The binder covered a long, mostly helical face of an ESAT-6-like protein from Eubacteriales, where a strip of aliphatic and aromatic side chains is bordered by polar and charged ones. All structures and binding effects described here were computed, not measured in a laboratory.

Target sequence: MADSIKISTQVLLDTATKVRNCNTNMDAKLQDIMKTMKDLDATWKSDAATAIIANMNALQPEFERYKTIVESYAKFLEKSAQSYEQTEQSVQTYADQFK

Starting minibinder, 81 residues: MVSVERLAKLAKRAIEFKEIFDDSEDILEDIFVFDPDEPFLDALDDFLDDLADALEEEGGSSESRALIRAIRRALRRRRRR

Computed backbone of the complex, before any changes:
């Protein structure tokens, strides 16, 4: 690939954006799920409904942990891309000095 | 049945949530060694499993059957090893 370094940098930045968008979209969807669960709990009283609600309550704290993990990866990707791009610019500058 | 329509809505939203998670995991796995033993995924799979079981108990509707198939498909991505 003629632009392998640039492609790697762009992949890192795009990846950080994509996973943050996933976190945002998952958070919005979870809020929709919680609304639907609240309506269901009000109208459906059964052992199955009780189990589903319990599983959703267990899911919420695990999702908060997942979001934190993904954000840490996104920040790492951005910092890595910034460092990589700076190093590439420095190498090109030195190479230009020997023309 | 008051709960069947809302159960189907809940299952659809849960499937969408799982699909976004799968996309997120796939994206990260392209770059990192991402540990698949996340307690979050286990909790999500349990939630989906219970939704599929509830749909099977409640219904013979074509919508319920389609949702059950979608849930099972989503769970199958996790269980390929």

The binder's first helix ran from target W44 to target T15. The following loop lay against target Y66 and Y73, and the second helix returned past target L59 and I52. Each mutant was compared with the parent sequence, meaning the best design at that point.

## Mutant 1

E to L at position 16, I to V at position 20 and F to L at position 32 scored far below the parent sequence. Binder L16 still touched target K29 but could not keep the salt bridge. Binder V20 lost target C22 while gaining K29, and binder L32 kept target Y73 but lost F76 and L77. Lost charge pairing and reduced hydrophobic cover may both have contributed.

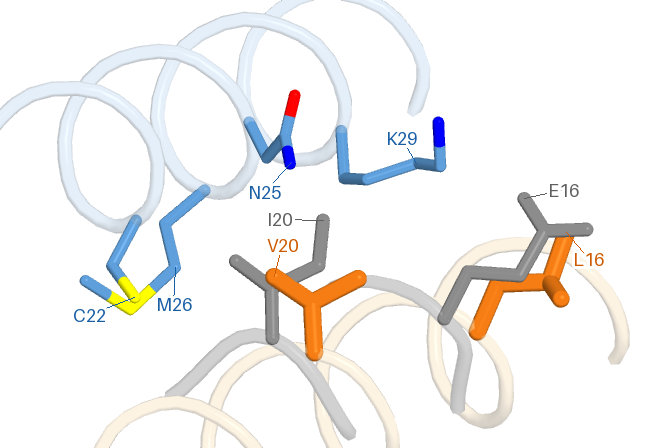
I to V at position 20 and E to L at position 16, with old side chains gray, new ones orange, and target C22, N25, M26 and K29 blue. Here and below, any dashes link polar atoms that lie close in one sampled model; the discussion ignores those that don't recur across predictions.

## Mutant 2

F to Y at positions 17 and 47, F to Q at position 32 and F to H at position 40 were predicted to diminish binding sharply. The complex could not be modelled reliably. The phenylalanines had covered hydrophobic target residues including M26, I52, F63 and L77, so burying polar groups in their place was probably costly.

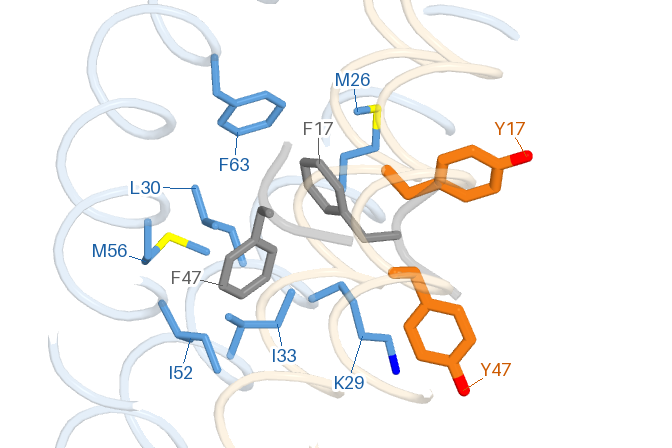
F to Y at positions 17 and 47, laid onto the parent's pose, near target M26, I33, M56 and F63.

## Mutant 3

With R to K at position 13, E to F at position 38, A to E at position 43 and E to D at position 58, the design came out behind in the prediction. Binder K13 gained a salt bridge to target D32, and binder F38 settled against target Y66 and I69. However, position 43 traded target L59 for A58, and position 58 lost a faint contact with target W44. Placing a carboxylate near that leucine may have outweighed the gains.

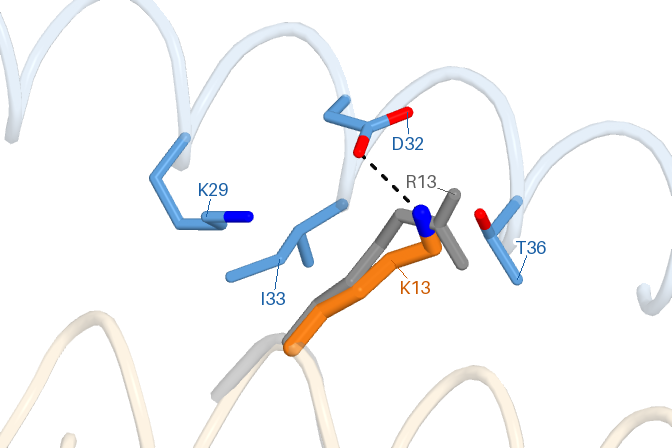
R to K at position 13, beside target K29, D32, I33 and T36.

## Mutant 4

I to L at position 27, F to Q at position 32 and L to M at position 51 were expected to hurt binding. Positions 27 and 51 kept their partners, but binder Q32 let go of target Y73, F76 and L77. An amide is a poor match for that hydrophobic patch, making it the likeliest cause, although it was not tested alone.

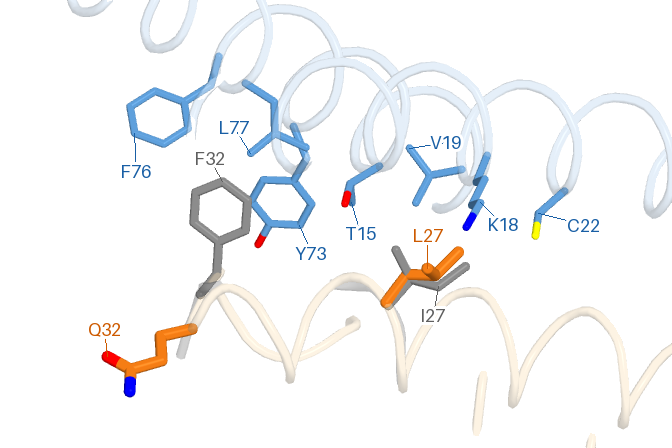
I to L at position 27 and F to Q at position 32, with target K18, V19, Y73, F76 and L77.

## Mutant 5

After K to E at position 9, A to P at position 14 and E to Q at position 25, the modelled interface deteriorated severely. No dependable placement emerged, though the original residues had only grazed target T36, I33 and Y66, respectively. Proline lacks the backbone hydrogen bond donor that a helix needs, so it may have disrupted the binder's first helix.

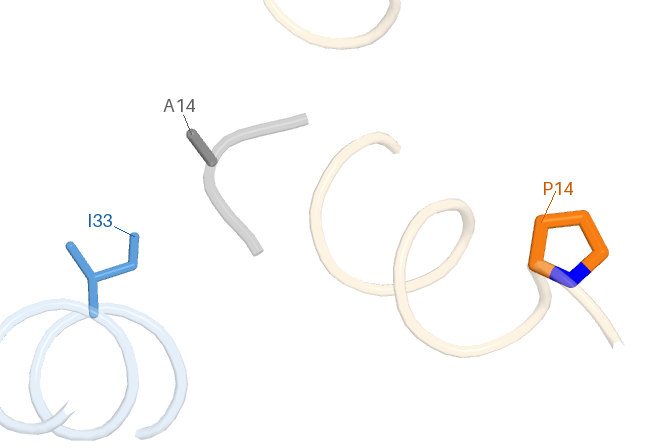
A to P at position 14, overlaid on the parent's pose beside target I33.

## Mutant 6

D to Y at position 23, I to A at position 27, E to R at position 38 and A to I at position 43 scored above the parent sequence. Binder I43 reached target A58 and E62 as well as L59, and binder Y23 rested on target C22, which the aspartate had only brushed. Binder A27 largely withdrew from target K18 and V19, while binder R38 made no lasting contact.

Elsewhere, binder D37 formed a salt bridge with target R65, and the hydrogen bond to target Y66 passed from binder S24 to E25. Better surface coverage at positions 23 and 43 plausibly helped. All four edits were carried forward.

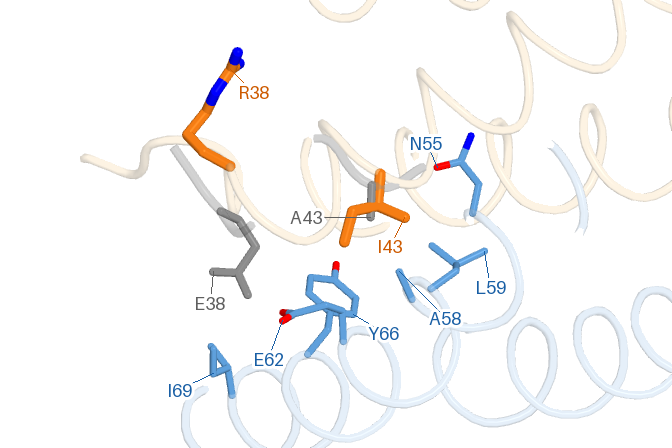
A to I at position 43 and E to R at position 38, with target A58, L59, E62, Y66 and I69.

## Mutant 7

The combination of M to S at position 1, L to W at position 10, F to M at position 47 and E to D at position 57 came out far behind in the prediction. Binder W10 added target I52, M56 and a hydrogen bond to the target I33 backbone, while binder M47 lost target I33 and I52 and gained L59. Position 1 lost its backbone hydrogen bond to target T43. The bulky indole may have crowded a site that leucine and phenylalanine had shared comfortably.

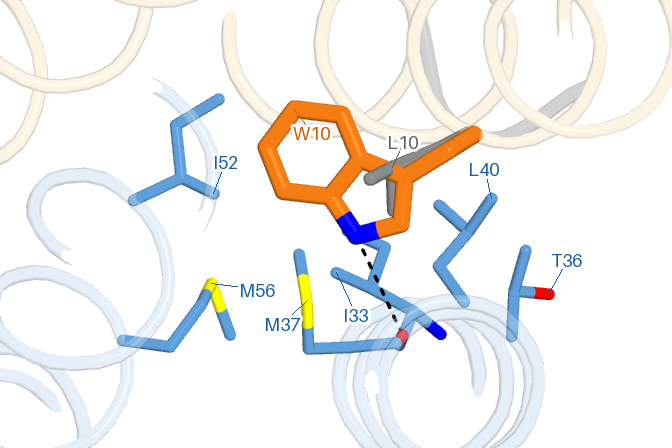
L to W at position 10, among target I33, T36, M37, L40, I52 and M56.

## Mutant 8

Y to L at position 23, F to Y at position 40 and D to N at position 50 were expected to hurt binding greatly. The binder's placement became uncertain. Binder F40 had been surrounded by target M26, L59, E62, F63 and Y66, perhaps leaving no room for a hydroxyl. The other edits altered the binder's partners for target C22 and N55 and could also have mattered.

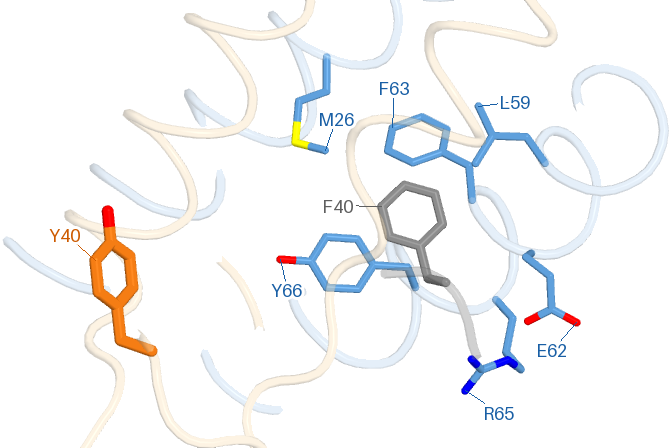
F to Y at position 40, superimposed on the parent's pose among target M26, L59, F63 and Y66.

## Mutant 9

A mutant carrying F to V at position 32, I to F at position 43 and F to H at position 47 scored far below the parent sequence. It gave no trustworthy complex. Binder F47 had sat against target I33, I52, N55 and M56, a mostly nonpolar site that probably suited histidine poorly. The size changes at positions 32 and 43 may have compounded this.

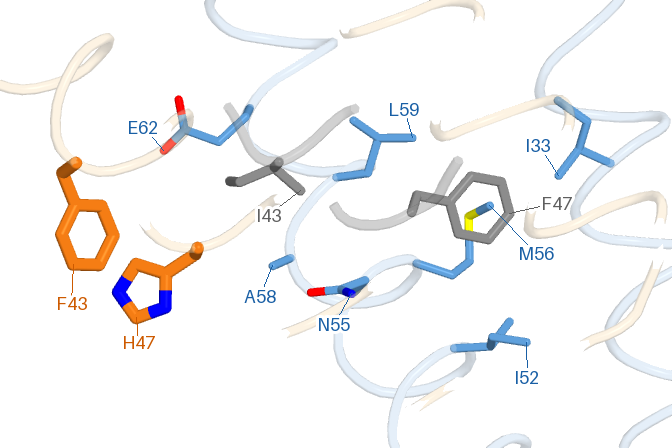
I to F at position 43 and F to H at position 47, laid onto the parent's pose, near target I52, N55, M56 and L59.

## Mutant 10

With L to F at position 28, V to I at position 33 and D to V at position 35, the modelled interface improved. Binder F28 kept target V19 and Y73 and extended to V70. Loop positions that had lacked steady partners now engaged: binder I33 met target Y73, and binder V35 met target Y66 and Y73.

Binder P36 also joined target I69 and Y73, although binder F32 lost that tyrosine. Branched nonpolar side chains appear to have suited the target's aromatic rings, and removing the aspartate may have let the loop approach without burying a charge. All three edits entered the parent sequence.

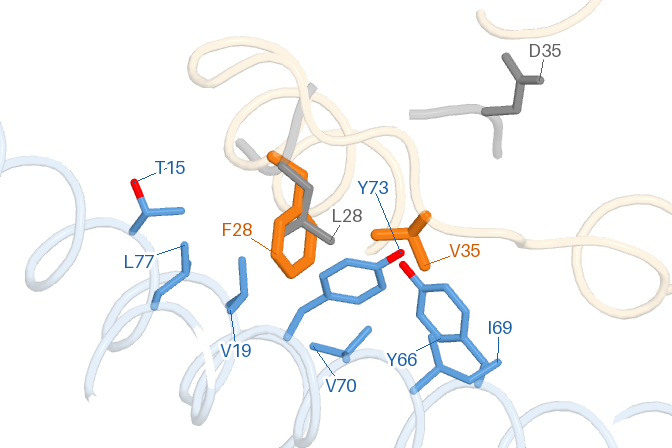
L to F at position 28 and D to V at position 35, with target V19, Y66, V70 and Y73.

## Mutant 11

S to L at position 3, K to R at position 9 and R to N at position 13 were predicted to diminish binding. Binder L3 and R9 gained contact with target W44 and T36, respectively. Binder N13, however, retained only target I33, losing K29 and D32. Arginine's reach may have been worth more than those additions, despite its proximity to the positive target K29.

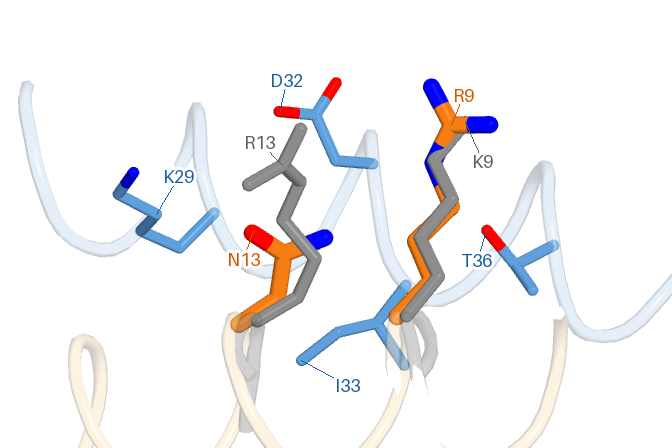
R to N at position 13 and K to R at position 9, beside target K29, D32, I33 and T36.

## Mutant 12

R to L at position 6, I to E at position 20, F to L at position 28 and D to E at position 50 came out far behind in the prediction. Position 6 kept its partners, but binder E20 lost target C22, binder L28 lost target V70, and binder E50 gave up the hydrogen bond to target N55. Earlier parents had tolerated leucine at position 28, so the charge beside target M26 and the missing hydrogen bond probably added to the damage.

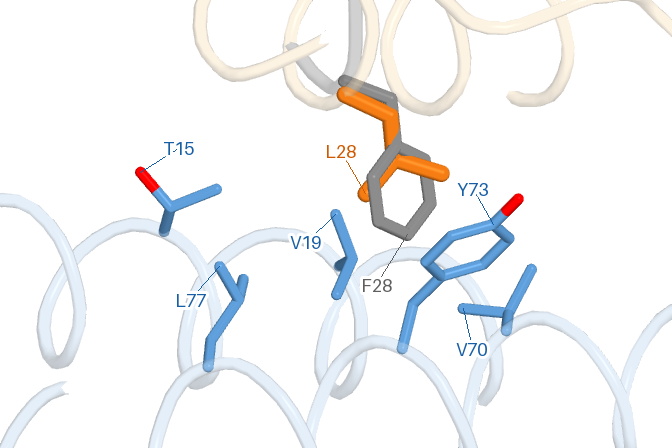
F to L at position 28, near target V19, V70 and Y73.

## Mutant 13

Following I to F at position 20, F to E at position 21 and V to A at position 35, the modelled interface deteriorated drastically. No reliable arrangement was found. Binder F21 had covered target M26 and Y66, where a carboxylate was probably expensive to bury. Extra bulk at position 20 and less cover for the target tyrosines at position 35 were other possible causes.

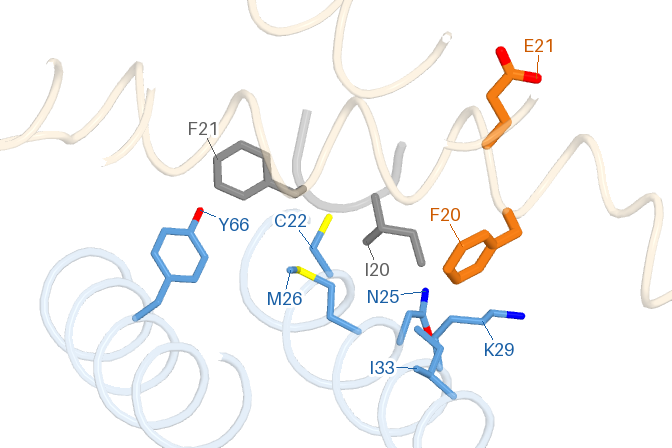
I to F at position 20 and F to E at position 21, overlaid on the parent's pose, with target C22, N25, M26 and Y66.

## Mutant 14

L to M at position 10, F to S at position 17, S to W at position 24 and V to Y at position 35 scored far below the parent sequence. The new contacts could not be assigned with confidence. Serine probably left a gap where binder F17 had met target M26, K29, I33 and F63, while the larger rings may have clashed near target C22 and Y73.

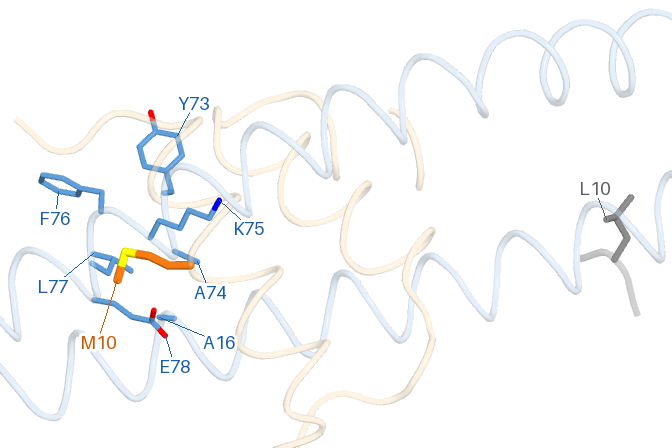
L to M at position 10, laid onto the parent's pose, with target A16, Y73, F76 and L77 among the residues drawn.

## Mutant 15

Together, L to R at position 10, A to S at position 14 and D to E at position 50 were expected to hurt binding badly. The modelling did not settle on a bound position. Binder L10 had nestled among target I33, T36, M37 and L40, an unlikely home for arginine's charge. Glutamate at position 50 may again have missed the hydrogen bond to target N55.

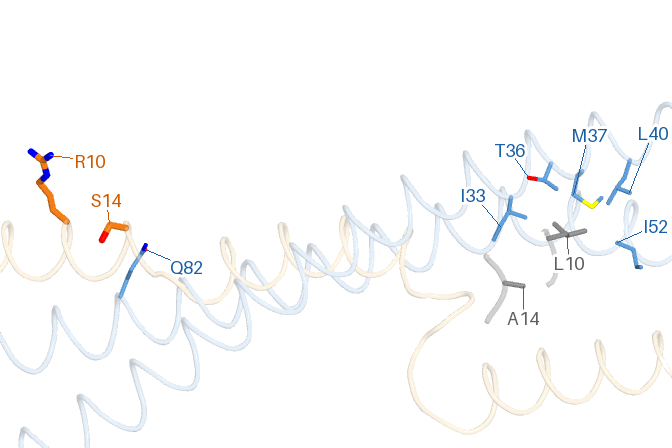
L to R at position 10 and A to S at position 14, superimposed on the parent's pose, with target I33, T36, M37 and L40.

## Mutant 16

L to A at position 7, F to S at position 17, I to K at position 20 and I to M at position 43 were predicted to diminish binding steeply. No convincing complex resulted. Binder L7 had touched target W44, and binder F17 and I20 had shared target M26. Stripping nonpolar bulk from the first helix was the probable cause, and the effect of methionine near target L59 could not be separated out.

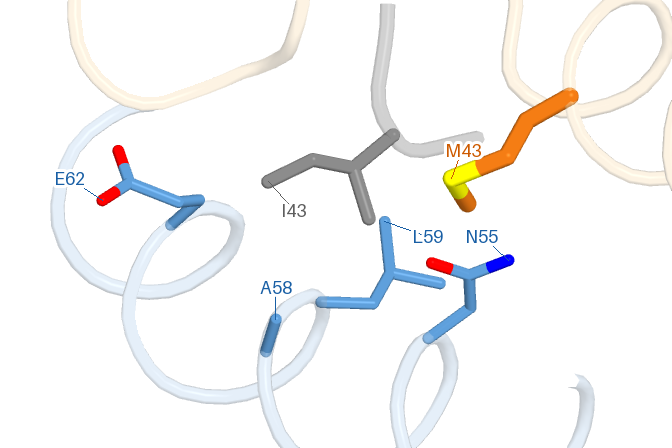
I to M at position 43, overlaid on the parent's pose beside target N55, A58, L59 and E62.

## The resulting design

Mutant 10, which also carried the edits of mutant 6, was the best design overall. It scored far above the starting sequence, and its interface was predicted with confidence.

Final sequence: MVSVERLAKLAKRAIEFKEIFDYSEDAFEDIFIFVPDRPFLDILDDFLDDLADALEEEGGSSESRALIRAIRRALRRRRRR

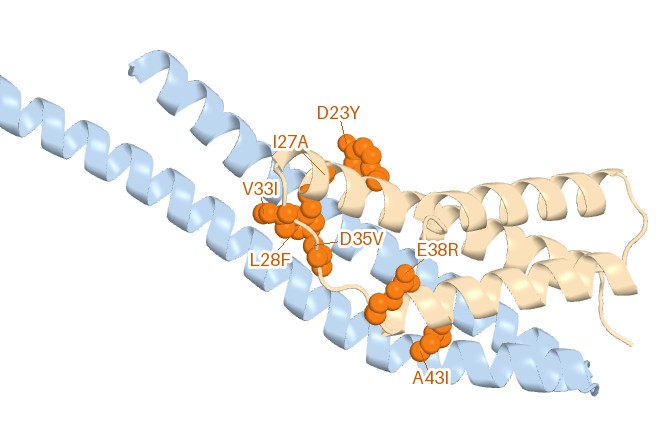
The whole final complex, with the target pale blue, the binder pale orange and side chains that differ from the start as orange spheres.

## What the target wanted

Because the edits came in groups, preferences at individual positions remain inferences. The predictions favored a continuous hydrophobic face on the binder: L10 against target I33 and M37, F17, I20 and F21 around target M26, F40 against target L59 and F63, and F47 against target I52 and M56. They also favored aromatic rings at binder positions 23 and 28, isoleucine at 43, and branched nonpolar residues at 33 and 35 over target Y73.

Along the edges, the favored design kept binder E16 paired with target K29, a long arginine at position 13, and binder D50 hydrogen bonded to target N55. The predictions argued against polar or charged replacements in the hydrophobic face, shrinking its large side chains, and placing proline within the first helix. Added contacts, such as those of tryptophan at position 10, were not enough in themselves to earn a better prediction.